# Redesigning a minibinder interface on a haloarchaeal pyridoxamine 5'-phosphate oxidase

A glutamate in the middle of this site is the residue to watch: an acidic side chain with greasy neighbors, so a binder has to satisfy its charge and cover the surface around it. The target is pyridoxamine 5'-phosphate oxidase from Haloferacales, an enzyme family that makes the active form of vitamin B6. The binder is a 93-residue helical minibinder. Nothing here was made or tested in a lab: structures and binding effects alike are computed.

Target sequence: MSDEESAVVLDRSAIDEVLGTGGVGVLALADDNEPYAIPISYGYDGDAGEVYLRLGFGEDSEKRRFLNSSDGVALVVSNESDEGWVSVVVRGPLTDVPEASIDGAVVDSIRAIDIPFFTVYDEDPRELAYDLYRLTPETITGRREKPSVGIE

Starting binder sequence: SERREGIKLILKQNLGLPDEYVEKMADAVEKAKKEKDKVKAVDILIKQVEEFLEDIKKKDDGKDKELERQEKVLEHRLKKLREYKEKYEKENQ

Computed backbone of the complex, before any changes:
């Protein structure tokens, strides 16, 4: 664990810039003490303070098991920049958004965000069935780590 | 309306089904949203998906890859809706 006082804590405006309207991050899930982490595409509505995920399922998978077992999740987004590494961690409950729950707020968020399509090896994203999920942040923390300077 | 168009956008993104099915599914969603009983609301959606599956199975002779894809999407959706129904039934008990 590096010295936390050496990193710059991001304010909300900087967090919103890092998350943008959407991108790719890592979703961390758990079944009791068993961790499961996957790359994931997300959308972010900074005005509403909500994160959206579209999760595709081809077959029954460990992804479904861990989604059902996780009360809270974490989304980690990190980028390399000229000023060093920037990271944002979003923690909170992940809930599905069934069709009957689509209201005006959900519609407004979906129109404002851009959840990129993302494939891992030879999967065609258009062949997957998707479910919409909302991650409601209980905490959002962001940090900028200064570029490493040569200490030799 | 703007809300209906937004619902259709979400359905199209999630399901990737032809516009005719998206229109009918949006109608079912609007009906389900008016229903205060969650079990009855999800039943409206289940019935609509079952009708889509029946229609596709009548057309599918086993050689159309797009129809096979649509069946898989709808079967996944139906399984999910039935899971919601079971969850809501337990909440009422």
């Amino acid at each position: 664990m590096s010295d936390e006082e050496s990193a710059v804590v991001l304010d909300r405006s900087a967090i919103d810039e890092v998350l943008g309207t959407g991108g790719v991050g890592v979703l961390a899930l758990a079944d009791d003490n068993e961790p499961y982490a996957i790359p994931i595409s997300y959308g972010y509505d900074g005005d509403a303070g909500e994160v959206y995920l579209r999760l595709g399922f081809g077959e029954d998978s460990e992804k479904r098991r861990f989604l059902n077992s996780s009360d809270g999740v974490a989304l980690v987004v990190s980028n390399e920049s000229d000023e060093g590494w920037v990271s944002v961690v979003v923690r909170g409950p992940l809930t599905d958004v069934p069709e009957a729950s689509i209201d005006g707020a959900v519609v407004d968020s979906i129109r404002a965000i851009d959840i990129p399509f993302f494939t891992v090896y030879d999967e065609d994203p258009r062949e997957l069935a998707y479910d919409l999920y909302r991650l409601t942040p209980e905490t959002i923390t962001g940090r900028r780590e200064k570029p490493s300077v040569g200490i030799e | 309306s703007e809300r209906r168009e937004g619902i259709k956008l979400i359905l199209k993104q999630n399901l990737g089904l032809p516009d005719e099915y998206v229109e009918k599914m949006a109608d079912a969603v609007e009906k389900a949203k008016k229903e205060k009983d969650k079990v009855k609301a999800v039943d409206i959606l289940i019935k609509q998906v079952e009708e889509f599956l029946e229609d596709i199975k009548k057309k599918d002779d086993g050689k159309d890859k797009e129809l096979e894809r649509q069946e898989k999407v709808l079967e996944h959706r139906l399984k999910k809706l039935r899971e919601y129904k079971e969850k809501y039934e337990k909440e009422n008990q």

That glutamate is target E99. In the starting model, binder R77 forms a salt bridge with it and binder V29 lies against it. Around it, binder I10 covers target I102, V107 and I110, binder H76 hydrogen-bonds to target D131, and binder K80 pairs with target D96. Each mutant below is compared with the running best, which at first is the starting design.

## 1. G6Y + K33Y

Next to the running best, the G6Y + K33Y mutant is predicted to bind the target far worse. G6, on helix 1, made only light contact with target V107 and R111. K33, on helix 2, lay against target A100, and its side chain hydrogen-bonded to the backbone of I102. The mutant gave no trustworthy pose, so its new contacts can't be read. Two bulky rings may simply have crowded the interface, but the pair can't be separated. Neither substitution was kept.

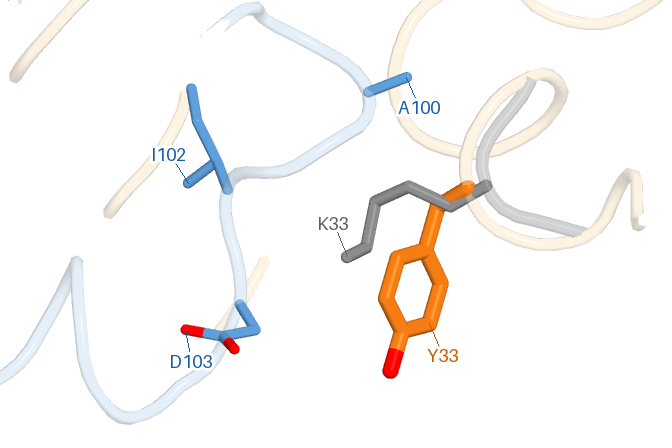
Close-up of K33Y laid onto the earlier design's pose, near target A100, I102 and D103 (old side chain gray, new one orange, target residues blue). Throughout, dashed lines are the polar contacts of just the one model drawn; the text goes by what most predictions agree on, which may be fewer bonds.

## 2. A32F + K79H

Once the A32F + K79H mutant is considered, binding is expected to decrease relative to the running best. A32 (helix 2) and K79 (helix 4) had no steady contact with the target to lose, and the mutant's pose was too uncertain to show any gained. The contacts therefore don't explain the drop. Swapping a small alanine for a large phenylalanine could have disturbed the packing nearby, though that is a guess. The running best stayed as it was.

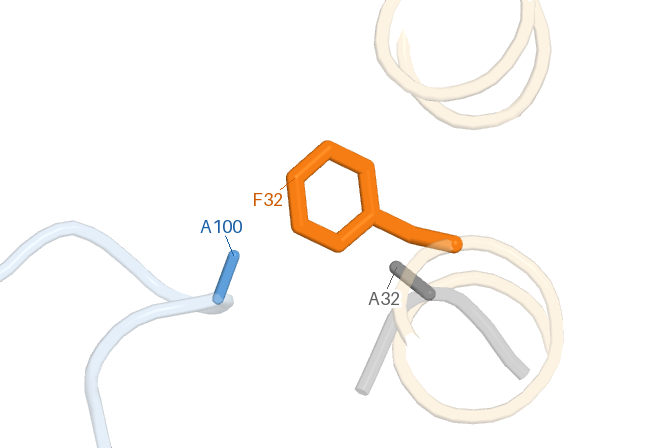
Close-up of A32F, with target A100 drawn.

## 3. G6A + Y84R

My annotation for G6A + Y84R: probably a much worse binder, by prediction. G6 touched target V107 and R111 only lightly. Y84, near the end of helix 4, did more, hydrogen-bonding to target D96 and resting on D96 and P98. No reliable pose came back for the mutant. Arginine's charge could in principle suit D96, but it gives up the aromatic ring that sat against P98, which may matter. The two substitutions are confounded, and both were dropped.

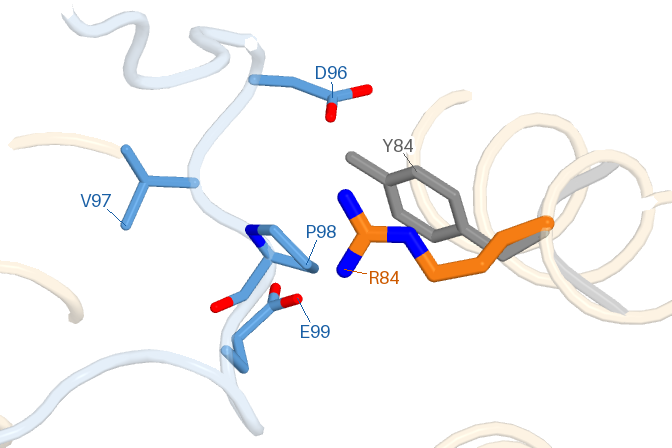
Close-up of Y84R laid onto the earlier design's pose, near target D96, V97, P98 and E99.

## 4. R3Y + K33Q

Next to the running best, the R3Y + K33Q mutant is predicted to bind the target better. R3, at the start of helix 1, had only grazed target G104 and V107. Y3 lies against D103, G104 and V107, and its side chain hydrogen-bonds to the backbone of I102. Q33 keeps lysine's side-chain hydrogen bond to that same backbone but no longer rests on A100. K80 lost its hydrogen bond to target Y133. The likeliest gain is the extra surface covered by the tyrosine ring, though the pair was tested together. Both substitutions were carried forward.

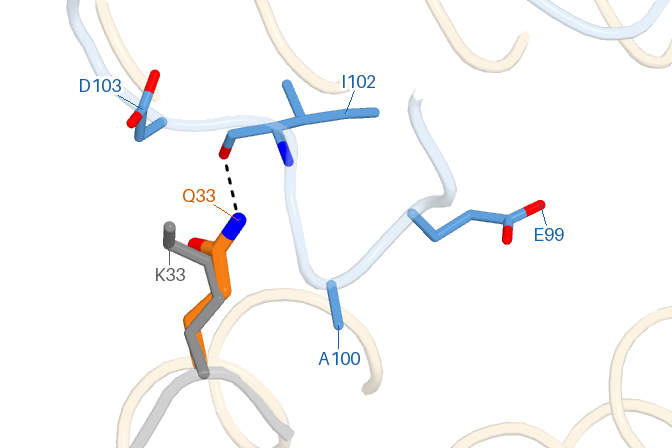
Close-up of K33Q, with target E99, A100, I102 and D103 drawn.

## 5. L9E + L15F

Once the L9E + L15F mutant is considered, binding is expected to increase relative to the running best. Neither helix 1 leucine had a steady target contact. E9 now forms a salt bridge with target R111, and F15 lies against E99 and L132. There were costs: Q13 lost its contacts with target R54, and N14 lost its backbone hydrogen bond with Y130 while picking up L132. Opposite charges at one position and a larger hydrophobic side chain at the other both plausibly help, but this mutant can't say which did more. Both joined the running best.

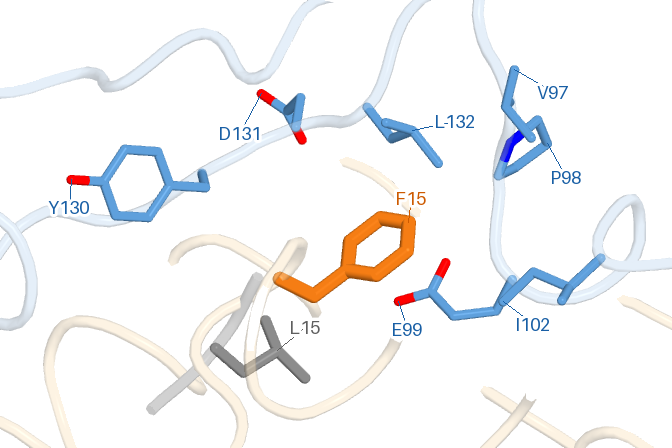
Close-up of L15F, with target V97, P98, E99, I102, Y130, D131 and L132 drawn.

## 6. F15W

Annotation for F15W, tested alone: probably a worse binder, by prediction. F15 rested on target E99 and L132; W15 kept E99 but lost L132. Elsewhere, N14 regained its backbone hydrogen bond with Y130, while R77 lost its side-chain hydrogen bond to the Y130 backbone. Tryptophan is aromatic too, so the ring alone isn't enough. Its larger size may be what cost the L132 contact. F15 stayed.

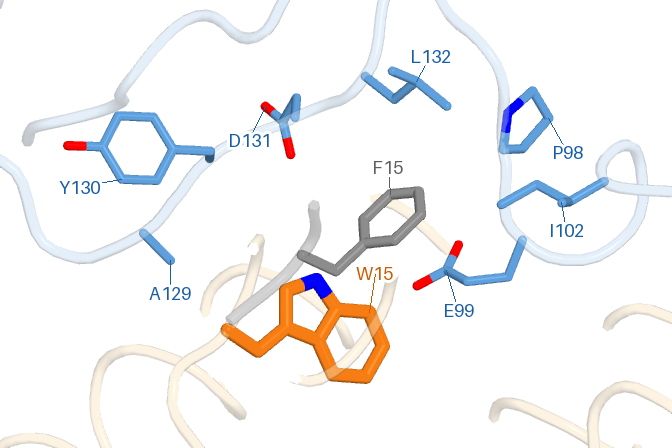
Close-up of F15W, with target P98, E99, I102, A129, Y130, D131 and L132 drawn.

## 7. L11M + L45F

Next to the running best, the L11M + L45F mutant is predicted to bind the target about equally well. On helix 1, L11 had brushed target E99 and I102, and M11 settled against E99. On helix 3, L45 had rested on A100, and F45 reached both A100 and E99. Against that, M25 and V29 came away from E99, and Q33 lost its hydrogen bond to the A100 backbone. The gains and losses around E99 may roughly cancel. Neither substitution was carried forward.

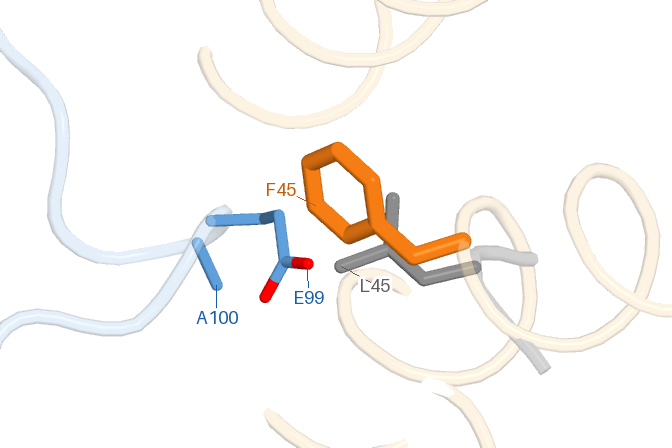
Close-up of L45F, with target E99 and A100 drawn.

## 8. E9L + V29D

Once the E9L + V29D mutant is considered, binding is expected to decrease sharply relative to the running best. E9L removes the salt bridge with target R111. V29, on helix 2, rested on target E99, and V29D puts a second acid near that one. Like charges repel, which may be part of the problem, but the mutant had no dependable pose and the two effects can't be split. E9 and V29 were retained.

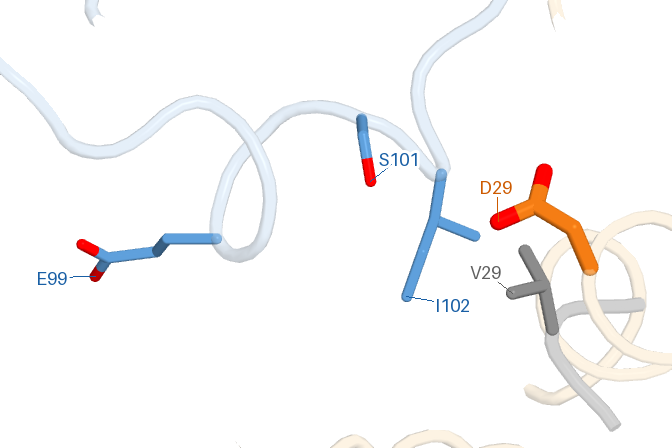
Close-up of V29D, with target E99, S101 and I102 drawn.

## 9. I10N + F15I

Annotation for I10N + F15I: probably a much worse binder, by prediction. I10, on helix 1, sat against target I102, V107 and I110; N10 kept I102 and I110 but lost V107. I15 only grazed E99 and lost L132. Q33's hydrogen bond to the A100 backbone disappeared too. A polar asparagine is a poor match for a hydrophobic patch, and isoleucine lacks the phenylalanine ring, so either change could hurt. The running best was unchanged.

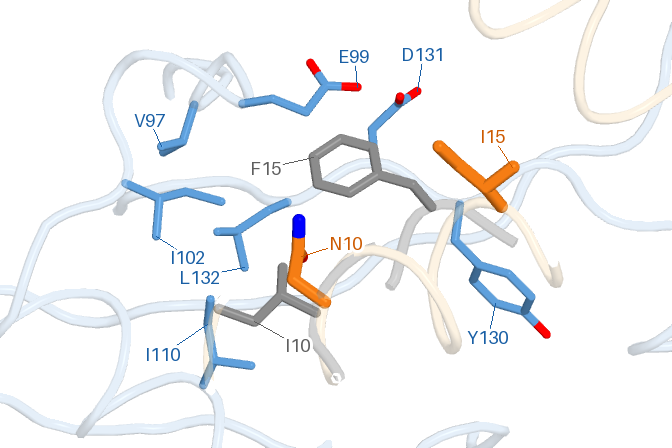
Close-up of I10N and F15I, with target V97, E99, I102, I110, Y130, D131 and L132 drawn.

## 10. I10Y + L45K

Next to the running best, the I10Y + L45K mutant is predicted to bind the target far worse. On paper it looks busy: Y10 touches target E99, I102, I110 and L132, and K45 forms a salt bridge with E99. But Y10 lost V107, E9 lost its salt bridge with R111, and Y3 came off G104. The bulkier side chain at position 10 may have shifted its neighbors. Even so, the contacts only partly account for so large a drop. Both were rejected.

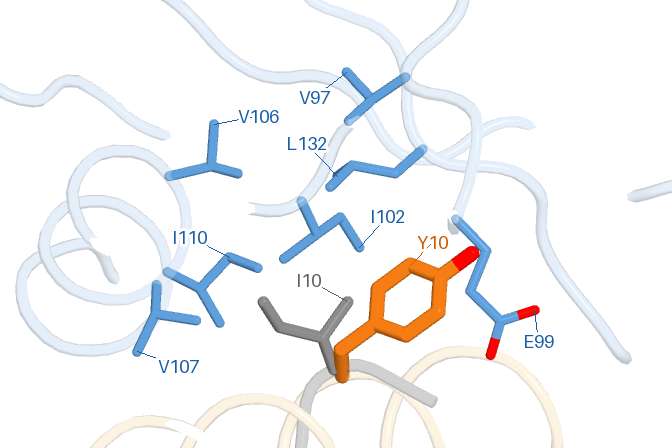
Close-up of I10Y, with target V97, E99, I102, V106, V107, I110 and L132 drawn.

## 11. H76M

Once the H76M mutant is considered, binding is expected to decrease sharply relative to the running best. This was a single substitution, so the effect belongs to position 76. H76, on helix 4, rested on target A129 and D131 and hydrogen-bonded to D131. Methionine's side chain can't replace that polar link to an acid, which is the probable reason. The mutant's own pose was too unsure to read. H76 stayed.

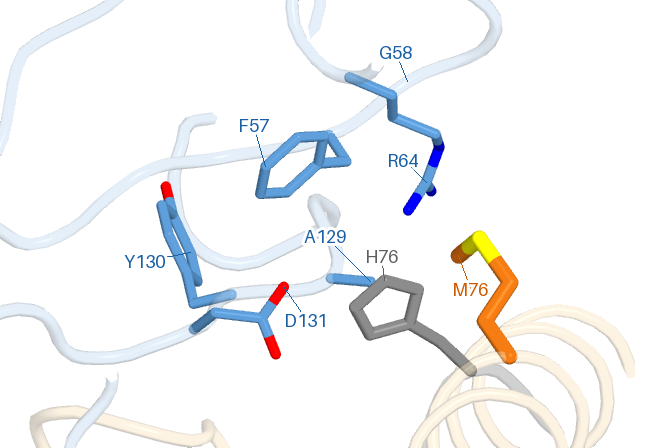
Close-up of H76M laid onto the earlier design's pose, near target F57, G58, R64, A129, Y130 and D131.

## 12. Y3R + F15R

Annotation for Y3R + F15R: probably a much worse binder, by prediction. Y3R restores the starting residue and keeps only D103, losing G104, V107 and the hydrogen bond to the I102 backbone. R15 gains a salt bridge with target E99 but gives up L132. The new charge pair apparently didn't make up for the lost hydrophobic cover, though the two positions can't be scored separately. Y3 and F15 were kept.

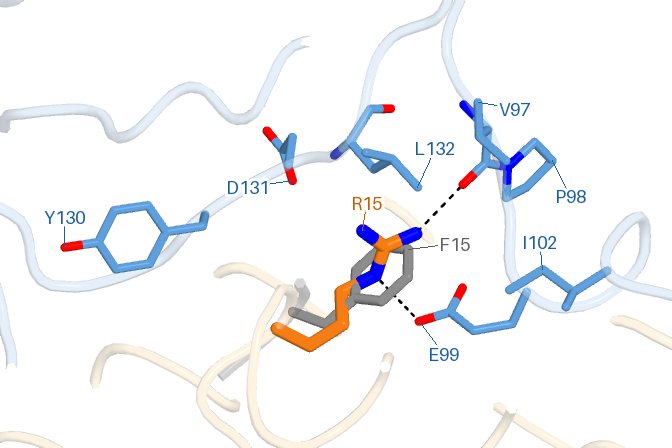
Close-up of F15R, with target V97, P98, E99, I102, Y130, D131 and L132 drawn.

## 13. I10R + F15L

Next to the running best, the I10R + F15L mutant is predicted to bind the target far worse. R10 held on to I110 but lost I102 and V107, and it sits close to target R54, another positive charge. L15 had no steady target contact at all. Q13 regained a hydrogen bond to R54, which evidently wasn't enough. Charge repulsion and lost hydrophobic contact both fit the result. Neither substitution was kept.

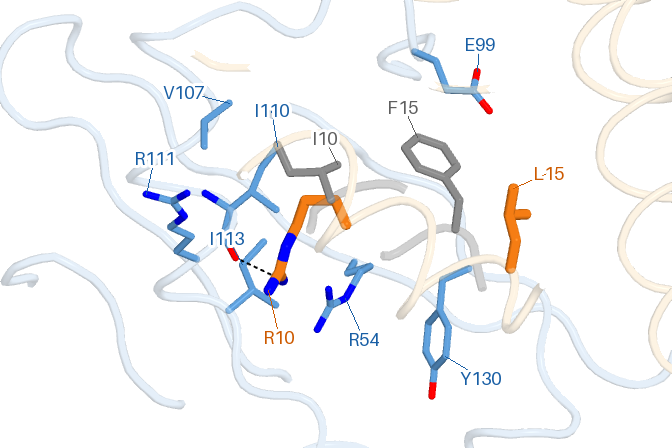
Close-up of I10R and F15L, with target R54, E99, V107, I110, R111, I113 and Y130 drawn.

## 14. F15I + Y84H

Once the F15I + Y84H mutant is considered, binding is expected to decrease sharply relative to the running best. I15 only skimmed target Y130, losing E99 and L132. H84 still rested on P98 and hydrogen-bonded to D96, so position 84 kept much of its local contact. That makes the loss at position 15 a reasonable suspect, but not a proven one. The running best kept F15 and Y84.

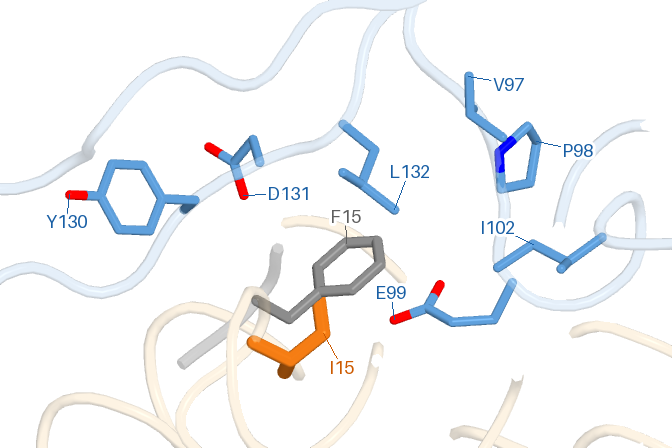
Close-up of F15I, with target V97, P98, E99, I102, Y130, D131 and L132 drawn.

## 15. Y3F + I10T

Annotation for Y3F + I10T: probably a much worse binder, by prediction. F3 still covered I102, D103, G104 and V107, but without the hydroxyl it lost the hydrogen bond to the I102 backbone. T10 kept only I110. F15, itself unchanged, came away from both E99 and L132. Threonine is smaller and more polar than isoleucine, which probably weakened the hydrophobic contact. The share due to each substitution is unknown, and both were dropped.

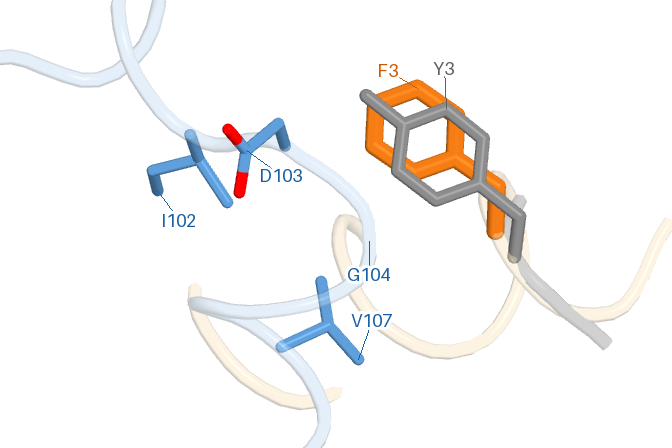
Close-up of Y3F, with target I102, D103, G104 and V107 drawn.

## 16. I44K

Next to the running best, the I44K mutant is predicted to bind the target better. Position 44 is on helix 3, and neither the isoleucine nor the lysine had a steady contact with the target. The interface contacts don't explain the gain, so any benefit is presumably indirect. K44 was carried forward.

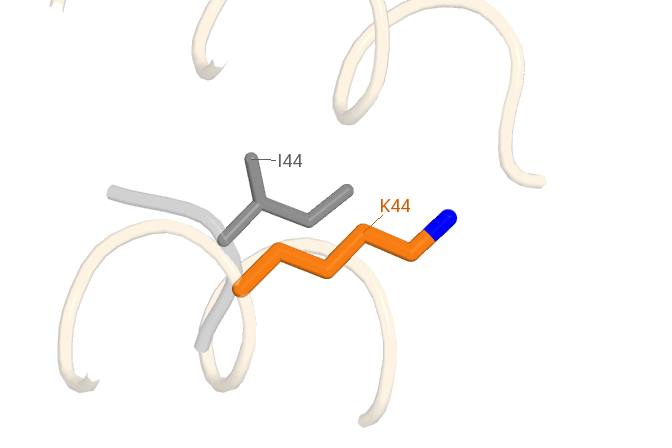
Close-up of I44K, where no target residue is close enough to be drawn.

## 17. F15L

Once the F15L mutant is considered, binding is expected to decrease relative to the running best. This one isolates position 15. L15 lost both E99 and L132, and H76 came off target F57. Q13 regained its contacts with R54, and I10 reached R111, yet the prediction still fell. Leucine is hydrophobic but smaller and has no ring, which probably leaves that surface uncovered. F15 stayed.

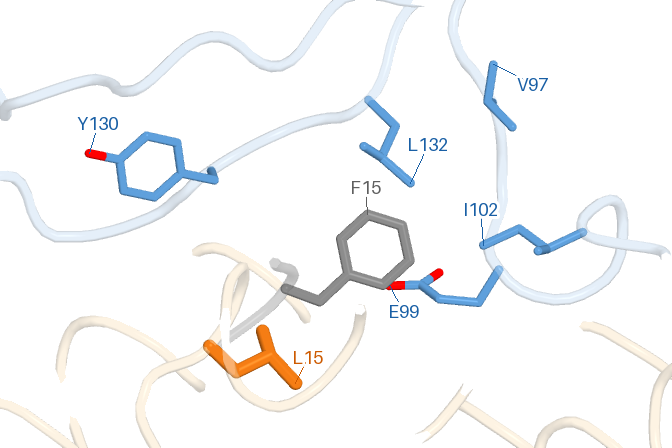
Close-up of F15L, with target V97, E99, I102, Y130 and L132 drawn.

## 18. L11N + H76M

Annotation for L11N + H76M: probably a much worse binder, by prediction. N11 grazed E99 much as L11 had. M76 shifted to target G58 and A129, losing F57 and D131 along with the hydrogen bond to D131. I10 also lost I102, and F15 lost E99 and L132. The missing polar link to D131 is the likely main fault, in line with H76M alone. Neither substitution was kept.

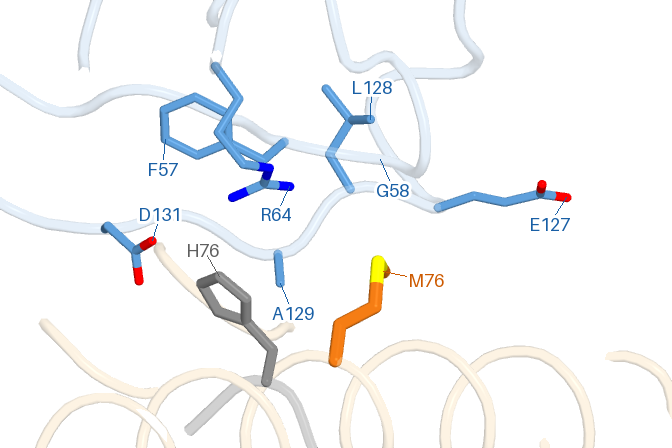
Close-up of H76M, with target F57, G58, R64, E127, L128, A129 and D131 drawn.

## The overall best and what this target wants

The best design carries R3Y, K33Q, L9E, L15F and I44K, and is predicted to bind far better than the start.

Final binder sequence: SEYREGIKEILKQNFGLPDEYVEKMADAVEKAQKEKDKVKAVDKLIKQVEEFLEDIKKKDDGKDKELERQEKVLEHRLKKLREYKEKYEKENQ

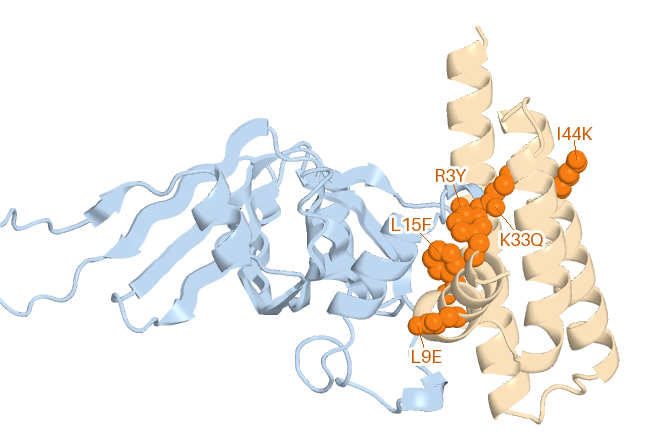
The whole final complex, target pale blue and binder pale orange, with the side chains that differ from the start as orange spheres.

On helix 1, the predictions favor phenylalanine at position 15, against target E99 and L132. Tryptophan and leucine each did worse alone, and every replacement tried lost L132. Position 10 seems to want isoleucine against I102, V107 and I110: asparagine, tyrosine, arginine and threonine all came with large drops, though always alongside a second substitution. Tyrosine at 3 and glutamate at 9, facing R111, look favorable, again only from paired tests.

On helix 4, keep H76 for target D131; methionine failed alone and in a pair. Y84, beside D96 and P98, is best left alone, with less certainty. R77 bridges E99 and D131, and K80 pairs with D96; neither was varied, but basic side chains make sense beside those acids.

On helix 2, glutamine at 33 suits the exposed backbone of A100 and I102, and a small hydrophobic residue at 29 looks safer than an acid near E99. Avoid trading hydrophobic cover for a lone new charge: the salt bridges to E99 gained at positions 15 and 45 both came in mutants predicted to be far worse. And as I44K shows, a helpful substitution need not touch the target at all.